Biochemist: A phenylalanine on one of the target's helices touches three strands of the binder. What surrounds it? The target is a bacterial DNA methylase N-4/N-6 domain-containing protein, and the design is a 64-residue minibinder.

Target sequence: MLGVEAFLDEMQKVANEAYRVLKKGKMCAVMIGDVRKCGKVIPLGFRMMECFLQAGFANKEIIIKEQHNCRSTDYWEKQNNNFLILAHEYIFVFQK

Starting binder: MRFNASELEDGEPYRYRVVQASPDVLIRLGLRRELDGTVHIAILAREPGGILVPVRIIVEDLED

The predicted pose of the binder on its target:
Amino acid sequence: MLGVEAFLDEMQKVANEAYRVLKKGKMCAVMIGDVRKCGKVIPLGFRMMECFLQAGFANKEIIIKEQHNCRSTDYWEKQNNNFLILAHEYIFVFQK
Amino acid sequence: MRFNASELEDGEPYRYRVVQASPDVLIRLGLRRELDGTVHIAILAREPGGILVPVRIIVEDLED
Repeated sequence: MLGVEAFLDEMQKVANEAYRVLKKGKMCAVMIGDVRKCGKVIPLGFRMMECFLQAGFANKEIIIKEQHNCRSTDYWEKQNNNFLILAHEYIFVFQK
Repeated sequence: MRFNASELEDGEPYRYRVVQASPDVLIRLGLRRELDGTVHIAILAREPGGILVPVRIIVEDLED
């Protein structure tokens, strides 16, 4: 739970540096998916998008890519619950 | 953070930096600069307990 905020704090720094070093008018593309933590979906993709917007980027494109699950193959069925499997990634294209 | 390649350790195909963001969060940042000025940033963040957050960032043409 606290780990997500620490990760996003670092991502804000990455976004700020990307904005600083990028030539005007050029693009920055970010690929990221959401995660489930403590039974809840954390919208990490949209939180990441906000980091880059706050850095100064404009949102040029939002692409939603469906994944065909090649993640971890080890998991148990004991914690079978009524979650949907997260099967998407975002590709955000930002412009300076 | 700074995009300073001289402070990164060599690793194929990326040069790496490890950041301890909190006691529970370790972030591995890999950076690869292409000849056309494009920078690829590979990010792998892991909490204790195994949540993996892979991120790929591509940044076009850098200023000096």

Structural biologist: That is target Phe7, on a helical face with Met11 and Val14. The binder's sheet covers this face, and its fourth strand makes backbone hydrogen bonds to target Ala29 and Met31. All structures and outcomes here are computed predictions, and none is confirmed by experiment.

Biochemist: What does V59L/L62V do? Binder Val59, in the fourth strand, touches target Leu22 and Cys28, while Leu62, in the following loop, rests on target Val21.

Structural biologist: Predicted binding is much stronger, and this variant becomes the running best. Leu59 additionally reaches target Ala18, Val62 stays on Val21, and binder Asp61 switches its salt bridge from target Lys26 to Lys23. Leucine may fill the hydrophobic space better, but neither substitution can be credited alone.

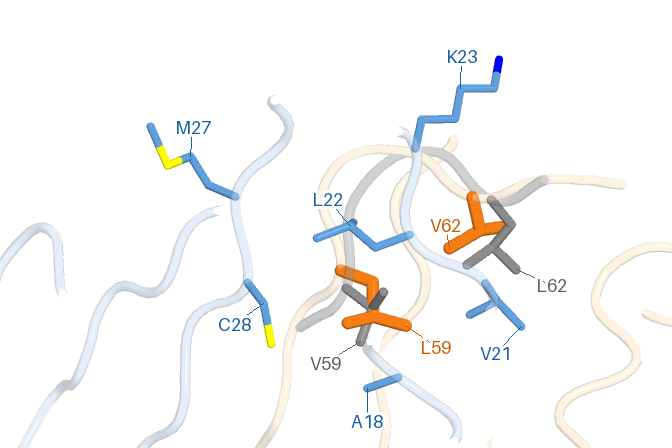
V59L/L62V, with old side chains in gray, new ones in orange, and target residues including Ala18, Val21, Leu22 and Cys28 in blue. Each close-up shows one of several predicted models, with close polar atoms joined by dashes; some don't hold up in repeat predictions, and the text doesn't count them.

Biochemist: And I43W? Binder Ile43, in the third strand, lies against target Met11 and Val14.

Structural biologist: It is predicted to be severely damaging, so isoleucine stays. Tryptophan touches the same residues, and the contacts offer no explanation, though its large ring may fit poorly between sheet and helix.

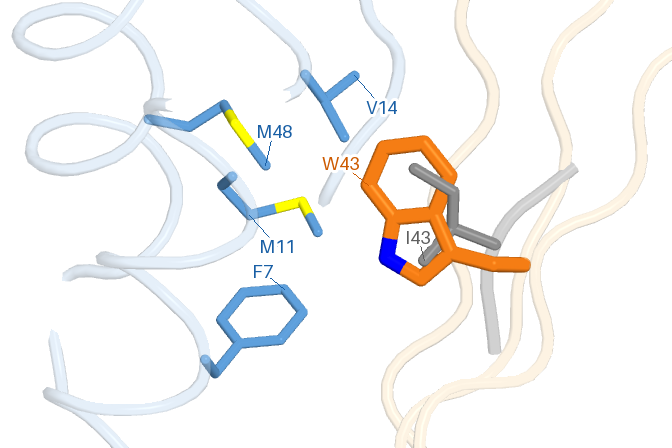
I43W among target Phe7, Met11, Val14 and Met48.

Biochemist: What about V62R, replacing the binder valine on target Val21?

Structural biologist: Predicted affinity decreases, and Val62 is kept. Arginine gives up Val21 and only grazes target Lys23. It probably sacrifices a nonpolar contact while bringing like charges together.

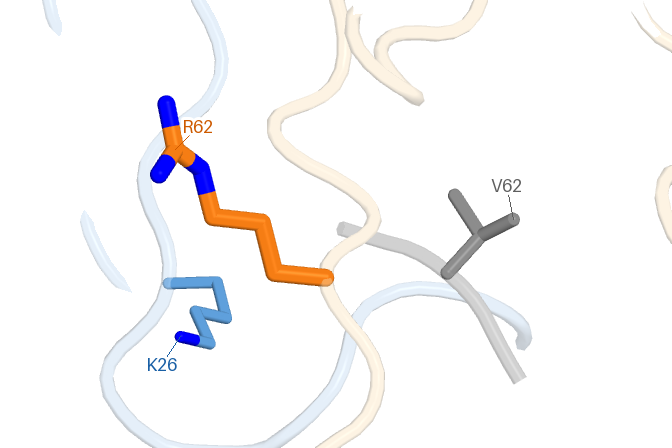
V62R near target Lys26, with the old binder overlaid on the new pose.

Biochemist: F3V changes the binder's opening loop, where Phe3 contacts target Val14, Glu17, Ala18 and Val21 and its backbone bonds to Glu17. What happens?

Structural biologist: The substitution is predicted to be tolerated, though it is not carried forward. Val3 has no lasting target contact, binder Arg2 leaves Glu17, and binder Val53 gains target Val35. The contacts do not explain why so much loss costs so little.

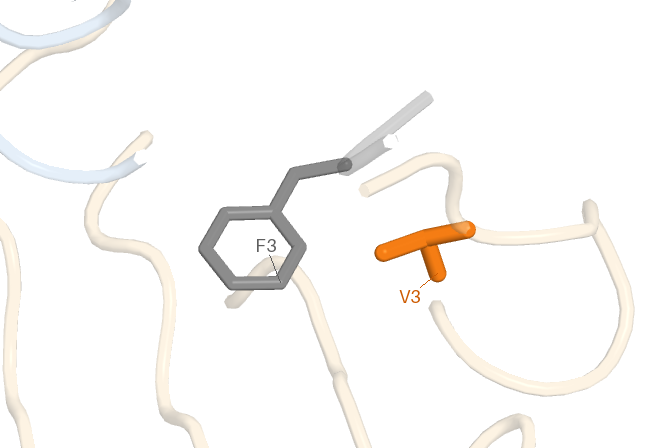
F3V, with the old binder overlaid on the new pose and no target residue near enough to draw.

Biochemist: How does E47L fare? Binder Glu47, in the third strand, forms a salt bridge with target Lys37.

Structural biologist: It is predicted to be advantageous and joins the running best. Leu47 trades the bridge for contact with target Val4 and Phe7. Binder Val25, Pro48 and Ile51 also gain target Phe7, Gly3 and Val35, respectively. Burying this nonpolar patch is plausibly worth more than an ion pair that competes with water.

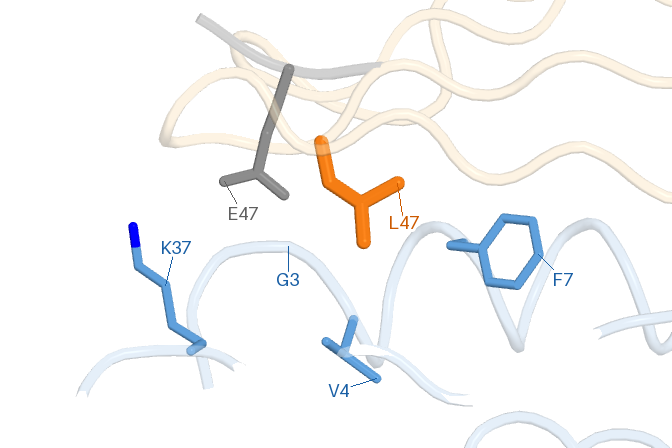
E47L with target Gly3, Val4, Phe7 and Lys37.

Biochemist: And A5V, at a binder loop alanine with no consistent target contact?

Structural biologist: Predicted binding is essentially unchanged, so Ala5 remains. Valine brushes target Val21, binder Met1 and Ile43 pick up target Val14, and binder Arg2 meets target Arg20. These additions may be too marginal to matter.

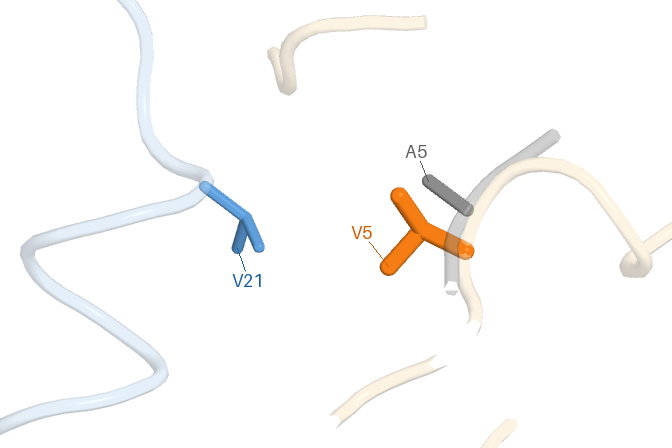
A5V beside target Val21.

Biochemist: Binder Glu60, just past the fourth strand, touches target Lys26 and Met27 and hydrogen bonds to the Met27 backbone. What does E60Q do?

Structural biologist: The predicted effect is neutral, and Glu60 stays. Glutamine preserves those interactions, although binder Leu59 loses target Leu22. The negative charge seems dispensable here.

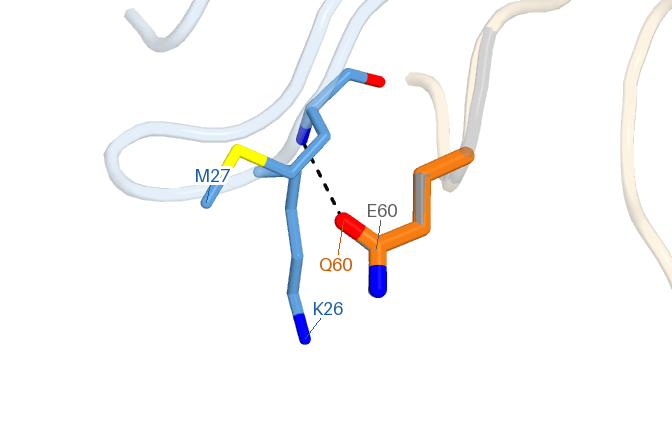
E60Q with target Lys26 and Met27.

Biochemist: What of E60N/E63L? It alters that same glutamate and binder Glu63, a tail residue that leans on target Lys23 and shares a backbone hydrogen bond with Val21.

Structural biologist: The pair is predicted to be harmless, without displacing the running best. Asn60 keeps the Met27 bonds but loses Lys26, which forms a salt bridge with binder Asp61. Leu63 adds packing against Val21. The backbone bonds survive, which may explain the indifference.

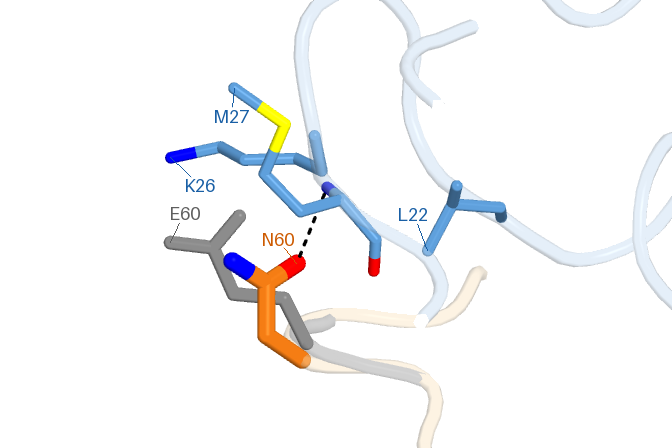
E60N with target Leu22, Lys26 and Met27.

Biochemist: And D61E? In the same loop, binder Asp61 touches target Lys23 and Lys26, with a backbone bond and a salt bridge to Lys23.

Structural biologist: Predicted affinity holds about level, and aspartate is retained. Glutamate keeps those contacts and bridges to both lysines. An extra ion pair with a flexible lysine probably adds little.

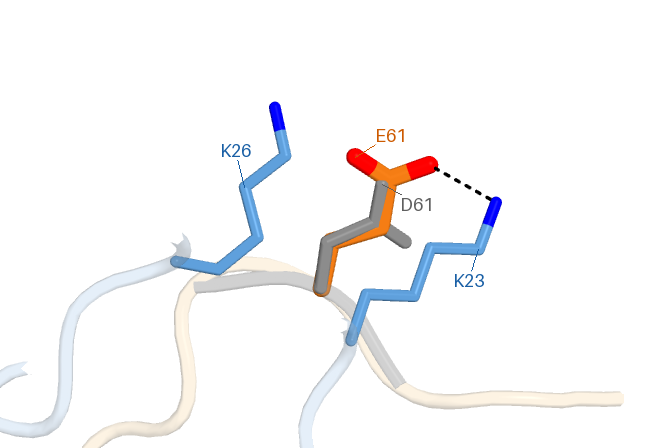
D61E with target Lys23 and Lys26.

Biochemist: How about I43L/V62A? In the running best, binder Ile43 touches target Met11, and Val62 touches target Val21.

Structural biologist: This variant is predicted to be tolerated but is not adopted. Both new residues keep those partners, while binder Ile27 loses target Phe7 and Met11 and binder Met1 gains target Val14. Modest aliphatic side chains apparently suffice at both positions.

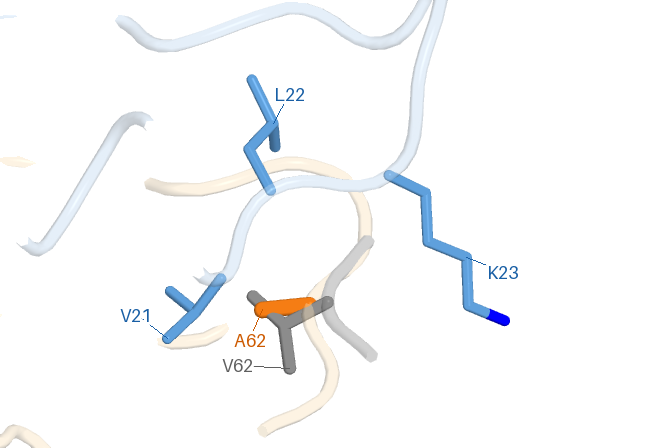
V62A with target Val21, Leu22 and Lys23.

Biochemist: What does E63Y do to the binder glutamate beside target Val21 and Lys23?

Structural biologist: The predicted effect is negligible, so Glu63 remains. Tyrosine keeps the backbone bond and spreads across target Val21, Leu22 and Lys23. So near the chain's end, ordering a mobile residue may offset the extra packing.

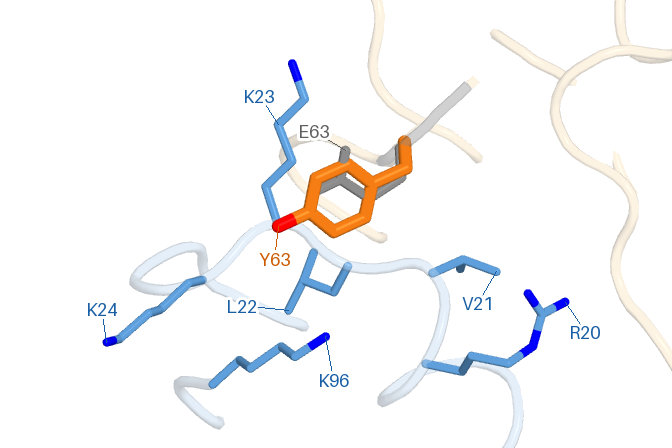
E63Y with target residues including Val21, Leu22 and Lys23.

Biochemist: And I57V? Binder Ile57, in the fourth strand, sits against target Val30.

Structural biologist: It is predicted to be harmless, and the running best keeps isoleucine. Valine holds Val30 and also meets target Phe52, while binder Ile43 regains target Val14. Slight repacking may compensate for the missing methyl group.

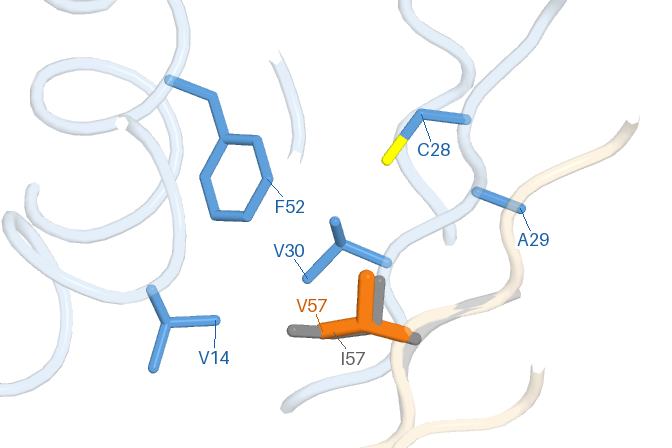
I57V with target residues including Val14, Val30 and Phe52.

Biochemist: Binder Val19, in the first strand, touches target Glu10. What comes of V19F?

Structural biologist: Predicted binding is about the same, and Val19 stays. The ring finds no partner beyond Glu10. Binder Ile43 gains target Val14, but binder Ala21 and Val25 lose target Ala6, and Ile27 loses target Phe7. The bulk seems merely to redistribute packing.

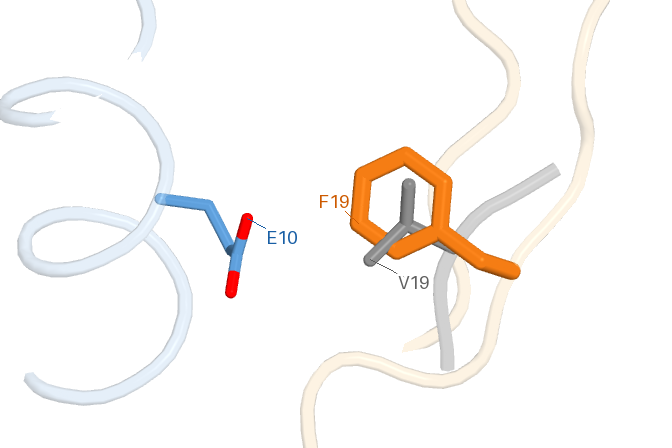
V19F beside target Glu10.

Biochemist: What about F3Y/A45M? Binder Phe3 now touches target Glu17, Ala18 and Val21, with backbone bonds to Glu17 and Arg20. Binder Ala45, in the third strand, faces target Phe7.

Structural biologist: The predicted effect is strongly negative, and neither is kept. Tyr3 retains the bonds but loses Ala18 and Val21. Met45 still touches Phe7, while binder Val25 loses target Ala6 and Phe7. Since position 3 tolerates valine, crowding by methionine is a reasonable suspect, but tyrosine's hydroxyl could also be at fault.

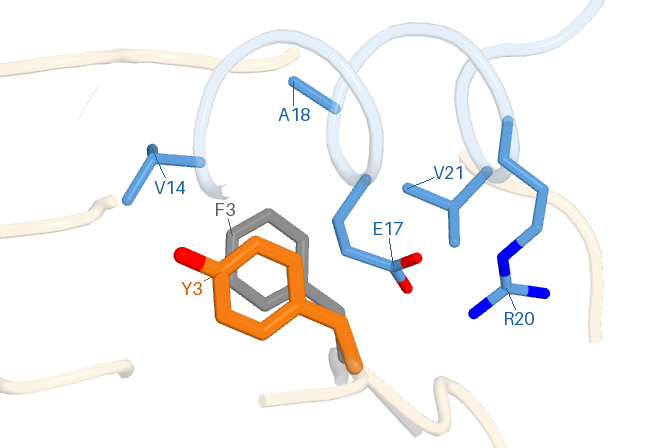
F3Y with target Val14, Glu17, Ala18, Arg20 and Val21.

Biochemist: And D10P? Binder Asp10 is in a loop and has no persistent contact with the target.

Structural biologist: Predicted affinity increases, and Pro10 enters the running best. Proline has no persistent contact either, and the only addition is binder Arg2 against target Arg20. The contacts explain little, but proline restricts the backbone and may steady the loop.

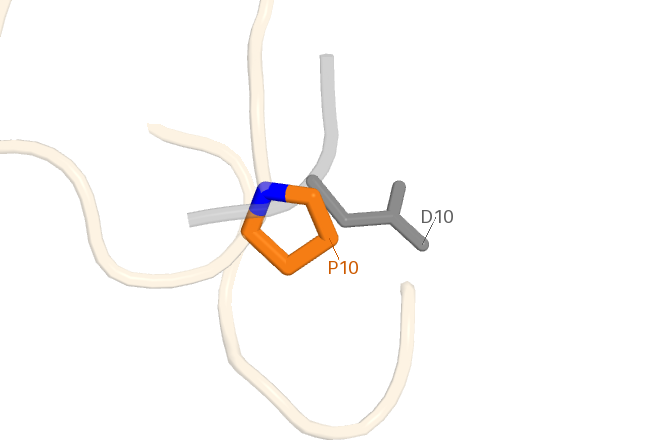
D10P, with no target residue near enough to draw.

Biochemist: How does I57F/E63S fare, given binder Ile57 on target Val30, and Glu63 touching target Lys23 and bonding to Val21?

Structural biologist: It is predicted to be harmful and is dropped. Phe57 reaches target Val14, Val30, Met48 and Phe52, but binder Leu59 loses target Leu22. Ser63 keeps its backbone bond and loses Lys23. The ring may overfill a space suited to isoleucine or valine, though the serine could contribute too.

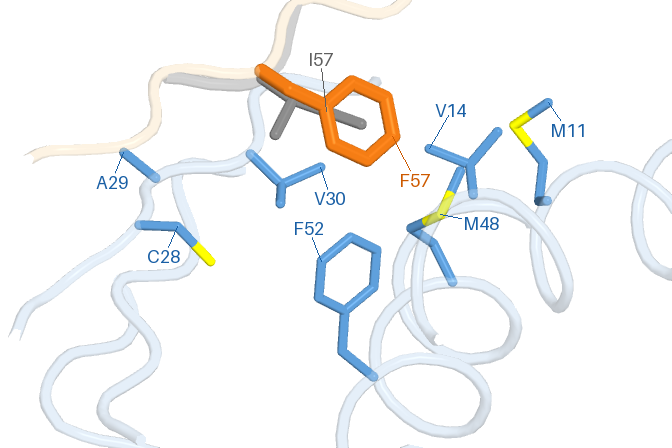
I57F with target residues including Val14, Val30, Met48 and Phe52.

Biochemist: Which design is best overall?

Structural biologist: The one carrying D10P/E47L/V59L/L62V. Its predicted binding is much stronger than the starting binder's, and its interface is modelled with confidence.

Its sequence is: MRFNASELEPGEPYRYRVVQASPDVLIRLGLRRELDGTVHIAILARLPGGILVPVRIILEDVED

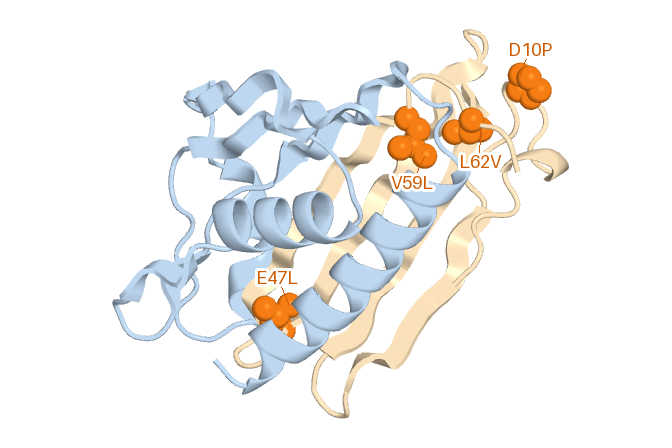
The final complex, with the target pale blue, the binder pale orange, and side chains that differ from the start as orange spheres.

Biochemist: So what does this target want from a binder?

Structural biologist: The predictions favor nonpolar side chains of measured size. That means leucine at binder position 47, against target Val4 and Phe7, and isoleucine or leucine at 43, against target Met11. Leucine at 59, reaching target Ala18, is favored in combination with a small aliphatic residue at 62, on target Val21. Position 57 accepts isoleucine or valine against target Val30.

The favored designs also keep backbone hydrogen bonds from binder positions 56, 58, 60, 61 and 63, while the side chain changes at 60, 61 and 63 bring no predicted gain. Proline is preferred at loop position 10.

The predictions disfavor tryptophan at 43 and arginine at 62, along with the pairs F3Y/A45M and I57F/E63S, where the blame is unresolved. On this surface, fit appears to matter more than how many target residues a side chain reaches.